Student: How does a binder grip an exposed strand edge, where backbone groups need hydrogen bonds and the greasy side chains nearby need cover? That is the problem posed by the Sm domain of human Gem-associated protein 6.

The target sequence is KGPLEWQDYIYKEVRVTASEKNEYKGWVLTTDPVSANIVLVNFLEDGSMSVTGIMGHAVQTVETMNEG

The starting minibinder, of 79 residues, is EVIAFTIEITPKDPDLNKDEFTGYDSDGNPVRVTVVPIEEDSPFVLVRVSPDPDDPDADFVFPILKSVQDAKDFIDANQ

Here is the predicted structure of the unmutated complex.
Amino acid sequence: KGPLEWQDYIYKEVRVTASEKNEYKGWVLTTDPVSANIVLVNFLEDGSMSVTGIMGHAVQTVETMNEG
Amino acid sequence: EVIAFTIEITPKDPDLNKDEFTGYDSDGNPVRVTVVPIEEDSPFVLVRVSPDPDDPDADFVFPILKSVQDAKDFIDANQ
Repeated sequence: KGPLEWQDYIYKEVRVTASEKNEYKGWVLTTDPVSANIVLVNFLEDGSMSVTGIMGHAVQTVETMNEG
Repeated sequence: EVIAFTIEITPKDPDLNKDEFTGYDSDGNPVRVTVVPIEEDSPFVLVRVSPDPDDPDADFVFPILKSVQDAKDFIDANQ
């Protein structure tokens, strides 16, 4: 799927499944349309922010965690 | 090979203009993170993650907000 589809996830809380059964959770801060890299953020209770970058070639699925 | 990395940004460390951070890859190994200012008054900085010093094509560059609160506000405003 193309970079346009990743833009629909920007600012959403998602679960990303990557190569070798790696899973990452967070809010999509940005995506890179050339590489398809995904940047997620998580806000920690101590007031810090965890930023996770996932290489686009390793991304397998992206699903929103906002379900009913 | 590195498929992801995680870095932690704390609000107690305000000197992001020249800072290098230690991030961690998906295996927990430290990676070098360099913060590059875009503009002096911009709310964003560029972050360059260099997991392999011998392979600059492995670098991962992305913008982030300078503060945790700005990131929260930006996400909330765009829901």

Tutor: The binder's first strand pairs with the backbone of target Met49, Val51 and Gly53, while its fifth strand and helix cover neighbouring hydrophobic residues. These structures, and every verdict on whether a change helps binding, are computed rather than measured.

Student: What happens if the binder takes p.Ala4Tyr, p.Phe5Ser and p.Phe60Gln together?

Tutor: Computed binding goes down sharply. Originally, binder Ala4 rests against target Tyr24 and Ile54, Phe5 pairs with target Gly53, and Phe60 covers a patch including target Val39, Ile54 and Met55. The new design cannot be placed reliably. Crowding at position 4 and lost aromatic cover are both plausible causes. The parent sequence, meaning the best so far, stays as it is.

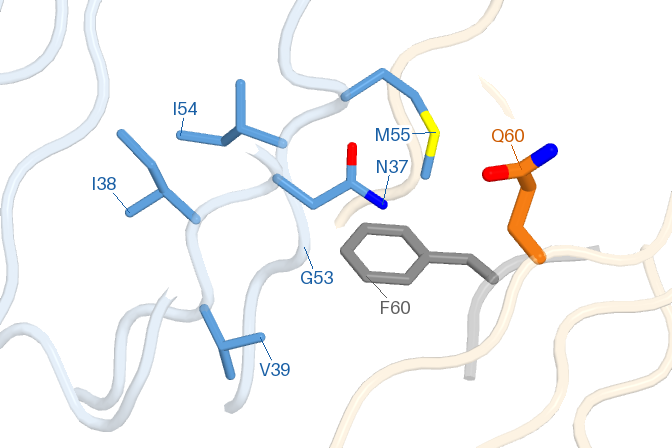
The change p.Phe60Gln near target Val39, Ile54 and Met55, with the old side chain gray, the new one orange and target residues blue. Dashes in these pictures mark polar contacts in a single prediction; some don't hold up in repeat predictions, and the text doesn't count them.

Student: What about p.Lys72Phe in the helix?

Tutor: Computed binding holds about level, so the change is dropped. Either side chain lies against target Phe43, and an aromatic partner there apparently offers no net advantage.

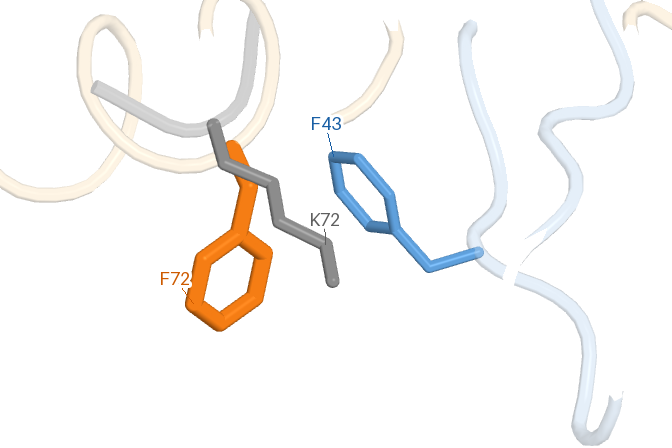
The change p.Lys72Phe beside target Phe43.

Student: And p.Val68Ile, one helical turn earlier?

Tutor: Computed binding goes up, and this becomes the parent sequence. Valine touches target Phe43, Ser48 and Met49, and isoleucine here touches the latter two. Its extra carbon may fill the space better, although no new contact explains the gain.

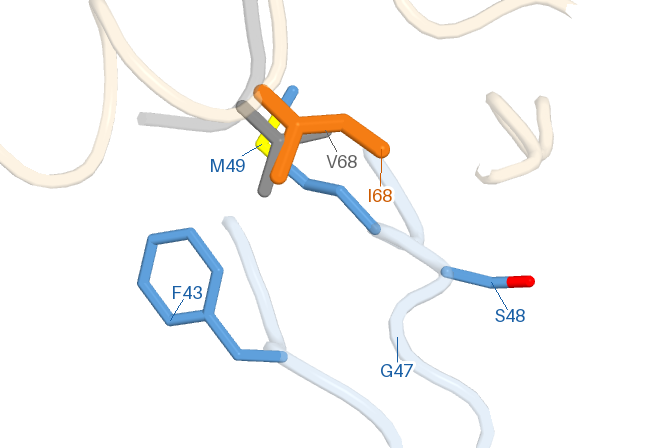
The change p.Val68Ile near target Phe43, Ser48 and Met49.

Student: What does p.Ala4Ser do in the first strand?

Tutor: It sends computed binding up and is carried forward. Serine keeps alanine's contacts with target Tyr24 and Ile54 and adds a hydrogen bond to that tyrosine. The hydroxyl probably helps by finding a polar partner while adding little bulk.

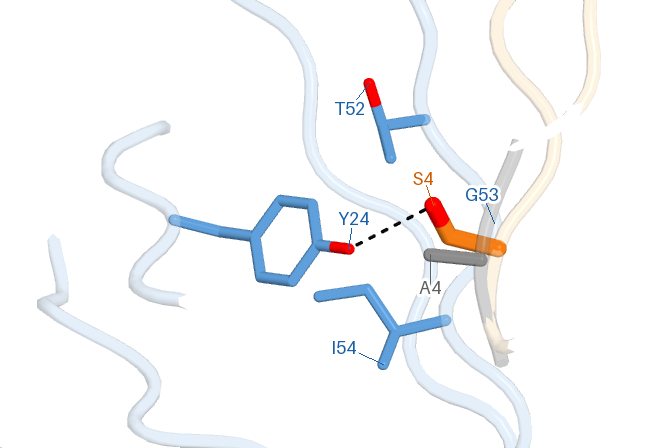
The change p.Ala4Ser near target Tyr24 and Ile54.

Student: Suppose p.Ser4Ala comes with p.Ile7Phe and p.Ile9Val.

Tutor: Computed binding goes up slightly, and all three enter the parent sequence. The hydrogen bond to target Tyr24 is lost. However, binder positions 7 and 9, previously held through their backbones, now also nestle against target Val51 and Met49, respectively. That hydrophobic contact may outweigh the loss, but the contributions cannot be separated.

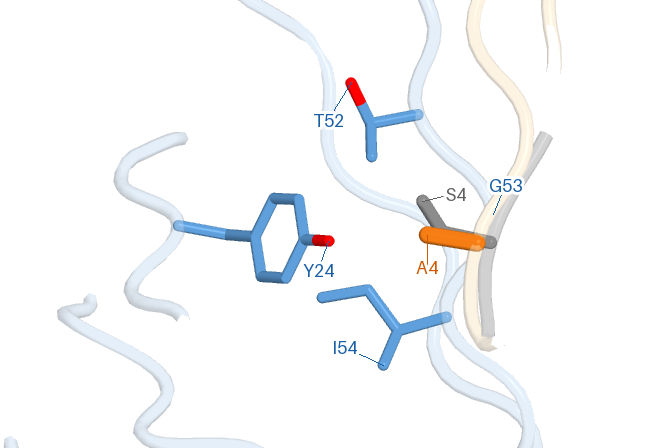
The change p.Ser4Ala near target Tyr24 and Ile54.

Student: How about p.Val2Pro, p.Ile3Val, p.Glu8Asp and p.Pro11Lys?

Tutor: Computed binding hardly moves, and none is kept. Binder position 2 stays peripheral and position 3 retains its partners. Binder Asp8 hydrogen-bonds to target Ser50, which glutamate simply touched, while Lys11 trades proline's packing against target Ser48 for a backbone hydrogen bond.

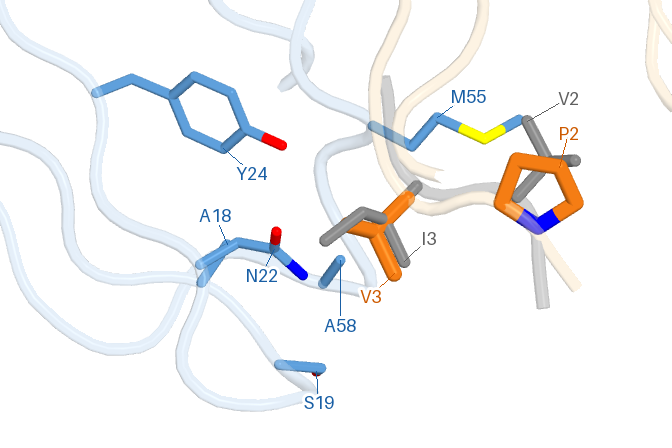
The changes p.Ile3Val and p.Val2Pro near target Asn22, Met55 and Ala58.

Student: What comes of p.Pro11Lys with p.Ile64Leu, p.Leu65Pro and p.Phe74Leu?

Tutor: A slight rise in computed binding makes this the parent sequence. In the binder's loop, Lys11 adds hydrogen bonds with target Ser48 and the backbone of Asp46. In its fifth strand, Pro65 settles against target Leu29, which leucine only grazed, and Leu64 keeps target Leu29 and Val51. Helix position 74 still meets target Tyr11. Either the polar bonds or the closer packing could be responsible.

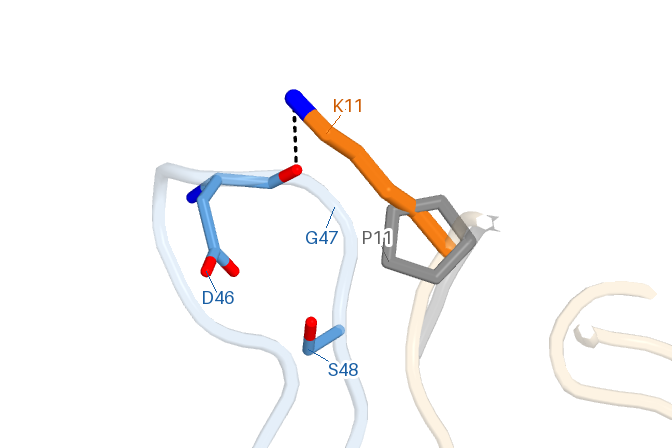
The change p.Pro11Lys near target Asp46, Gly47 and Ser48.

Student: And p.Phe7Leu, p.Asn17Leu, p.Ile68Val and p.Asp76Lys?

Tutor: Computed binding goes down, so the design is set aside. Binder Leu7 keeps the backbone bond to target Val51 but loses the ring's packing. Binder Val68 keeps the same partners, though it undoes an earlier gain, and positions 17 and 76 make no lasting contact. The smaller side chains at 7 and 68 are reasonable suspects, but binder Lys11 also lets go of target Asp46.

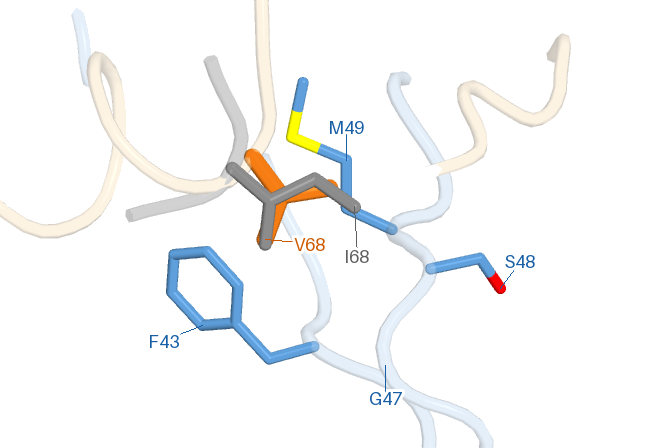
The change p.Ile68Val near target Phe43, Ser48 and Met49.

Student: What if the first strand takes p.Ala4Glu, p.Phe7Ala and p.Glu8Asn?

Tutor: That brings computed binding down, and the parent sequence stands. Binder position 4 leaves target Tyr24 and Ile54 for Thr52, position 7 loses both packing and backbone pairing with target Val51, and position 8 loses its hydrogen bond to target Ser48. Even the unchanged binder Ile3 releases target Met55. This suggests that side chains help hold the strand where its backbone can pair.

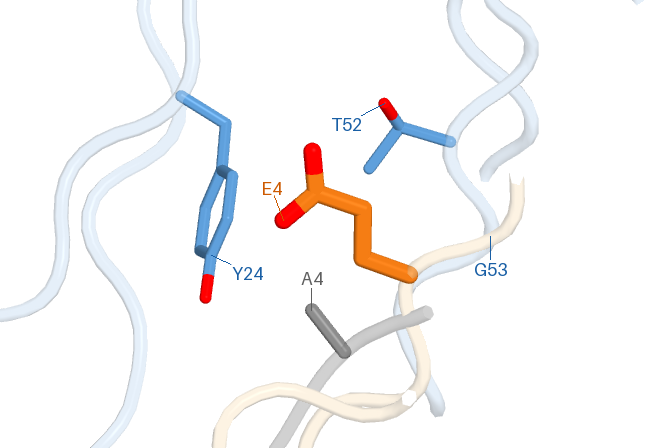
The change p.Ala4Glu near target Tyr24 and Thr52, with the old binder laid onto the new pose.

Student: How do p.Thr10Ser, p.Lys11Pro, p.Glu20Thr and p.Ser26Glu fare?

Tutor: Computed binding is about the same, and they are not adopted. Binder Pro11 gives up lysine's hydrogen bonds but rests against target Gly47 and Ser48. The other three positions have little or no contact before or after. Those hydrogen bonds therefore look dispensable, at least in this combination.

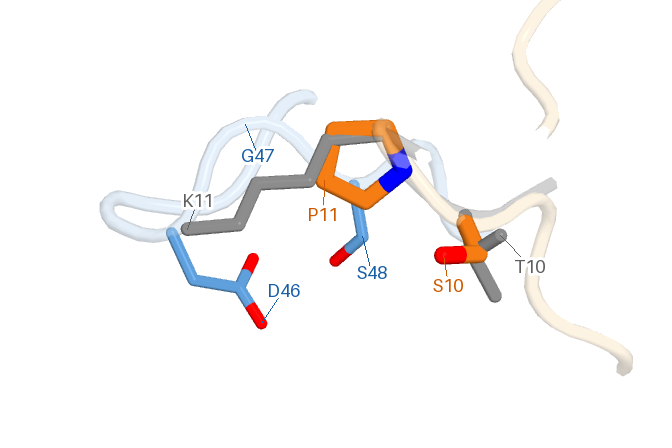
The changes p.Lys11Pro and p.Thr10Ser near target Asp46, Gly47 and Ser48.

Student: What about p.Ile3Glu alone?

Tutor: It leaves computed binding roughly unchanged and is not kept. This loop residue retains its backbone bond to target Met55 and gains hydrogen bonds to target Asn22, Tyr24 and the backbone of Glu20. However, it sits near the negative charge of that same glutamate. Repulsion and the cost of shedding water may cancel the new bonds.

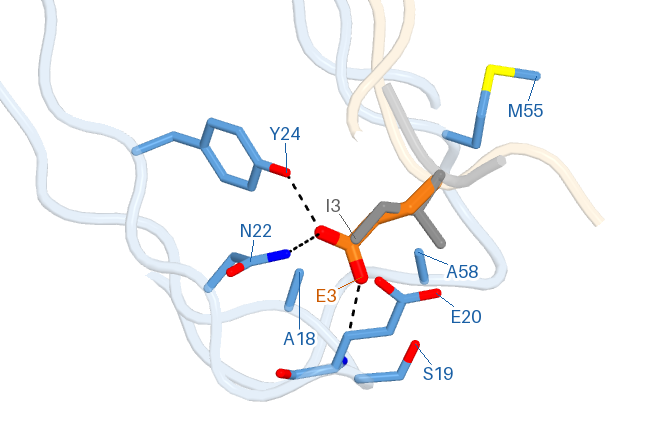
The change p.Ile3Glu near target Glu20, Asn22 and Tyr24.

Student: And p.Glu1Asn, p.Phe60Tyr and p.Ile68Glu?

Tutor: Computed binding goes down, so all three are discarded. Binder Asn1 removes a charge near target Glu20 and touches target His57. But binder Tyr60 loses target Val39 and Gly53, keeping only Asn37, and binder Glu68 loses target Ser48 while placing a charge against Phe43 and Met49. Polar groups probably suit these greasy patches poorly, though neither change is isolated.

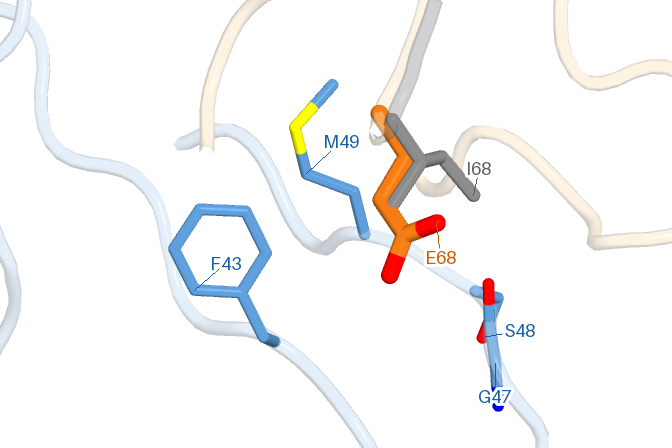
The change p.Ile68Glu near target Phe43, Ser48 and Met49.

Student: What does p.Thr10Ser do by itself?

Tutor: Computed binding edges up, and serine joins the parent sequence. With or without threonine's methyl group, this loop residue only brushes target Ser48, so the contacts do not explain the gain.

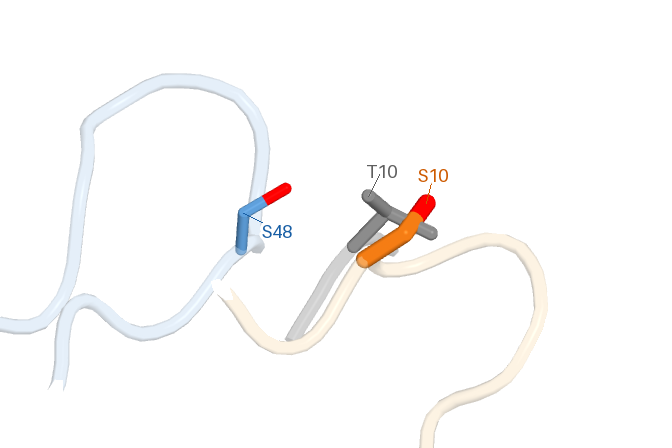
The change p.Thr10Ser beside target Ser48.

Student: How about p.Val9Ile?

Tutor: There is no clear shift in computed binding, so valine stays. Both residues pair with the backbone of target Met49 and pack against it. Both are also beta-branched, a shape that generally suits strands.

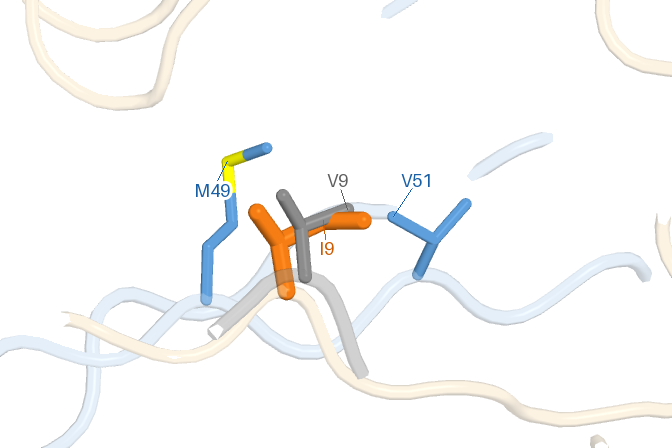
The change p.Val9Ile near target Met49 and Val51.

Student: And p.Ile3Val on its own?

Tutor: Computed binding stays level, and isoleucine remains. Valine preserves the contacts with target Asn22 and Ala58 and the backbone bond to Met55, so the extra carbon seems to matter little here.

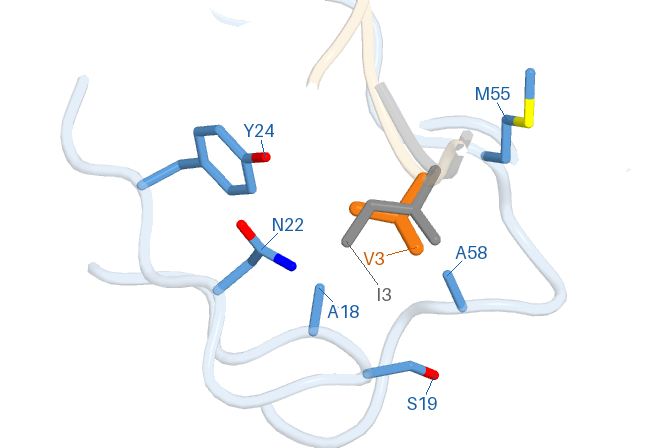
The change p.Ile3Val near target Asn22, Met55 and Ala58.

Student: What follows from p.Asp13Glu?

Tutor: Computed binding is essentially unchanged, and the parent sequence stands. Neither acidic side chain makes a lasting contact with the target from this loop.

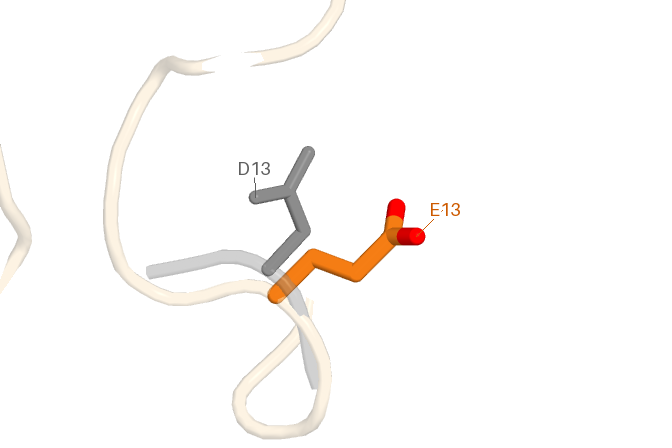
The change p.Asp13Glu, with no target residue close enough to draw.

Student: What about p.Gln79Asn at the binder's C terminus?

Tutor: This design has about the same computed binding and is not kept. The shorter amide retains the hydrogen bond to the backbone of target Tyr11 but no longer reaches target Trp27. That contact may be minor, or offset by small gains elsewhere.

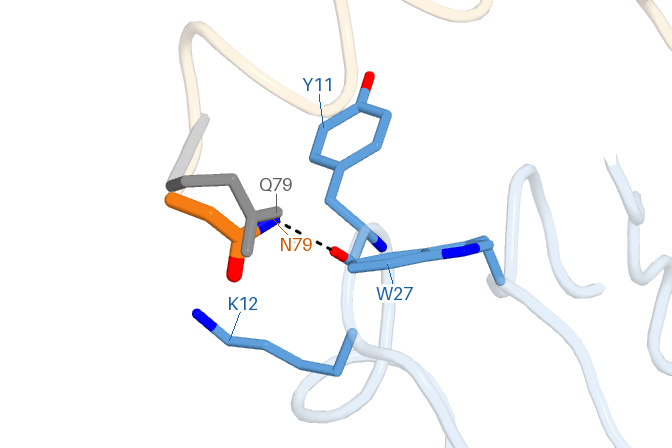
The change p.Gln79Asn near target Tyr11 and Trp27.

Student: And p.Pro63Asn in the fifth strand?

Tutor: Computed binding holds steady, so proline stays. Proline skims target Thr30, and asparagine skims both Leu29 and Thr30, apparently too lightly to matter.

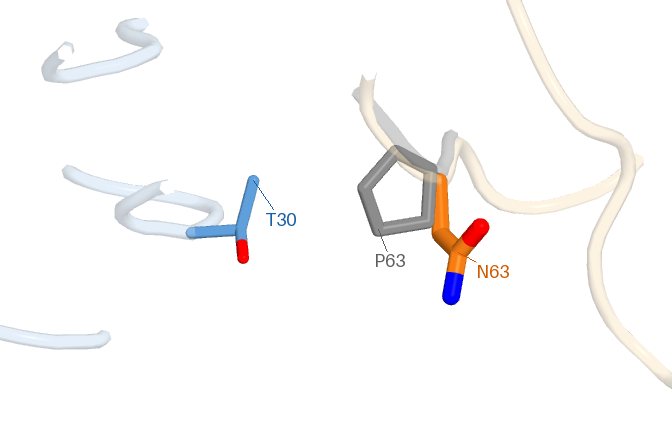
The change p.Pro63Asn beside target Thr30.

Student: Which design comes out best overall?

Tutor: The one produced by the lone p.Thr10Ser change, with computed binding far above the start. Altogether it carries p.Ile7Phe, p.Ile9Val, p.Thr10Ser, p.Pro11Lys, p.Ile64Leu, p.Leu65Pro, p.Val68Ile and p.Phe74Leu.

Its sequence is EVIAFTFEVSKKDPDLNKDEFTGYDSDGNPVRVTVVPIEEDSPFVLVRVSPDPDDPDADFVFPLPKSIQDAKDLIDANQ

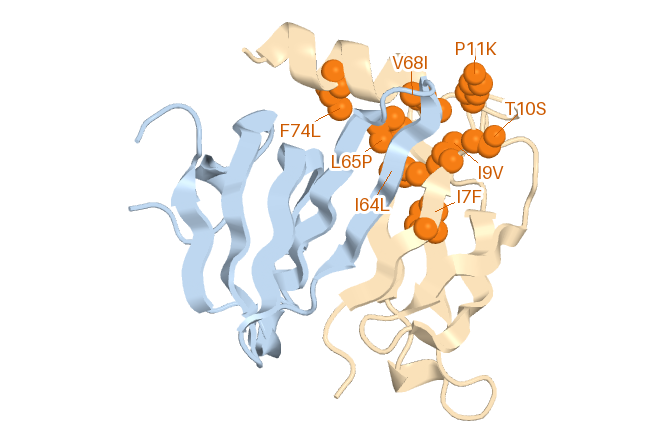
The whole final complex, with the target pale blue, the binder pale orange and side chains that differ from the start as orange spheres.

Student: So what does this target want from a binder?

Tutor: The predictions favor backbone pairing from binder positions 3, 5, 7 and 9 to target Met55, Gly53, Val51 and Met49. Along that stretch, they favor a small residue at 4, with serine ahead of alanine in the only direct comparison, and valine or isoleucine at 9. Phenylalanine at 5 and 7 is supported only by grouped changes. Position 3 is tolerant, serine has a slight edge at 10, and either lysine or proline can serve at 11.

Beside the strand, they favor hydrophobic cover: binder Phe60 and Phe62 over target Val39, Leu64 on target Val51, Pro65 on target Leu29, and a helix bringing Ile68, Ala71 and Ile75 to the target patch of Trp27, Phe43 and Met49. Isoleucine is preferred to valine at 68.

Designs with lower computed binding suggest avoiding large residues at 4, smaller ones at 7, and polar or charged groups at 60 and 68, although each of those changes comes with others. Extra hydrogen bonds are no guarantee of a predicted gain, particularly when they bring like charges together.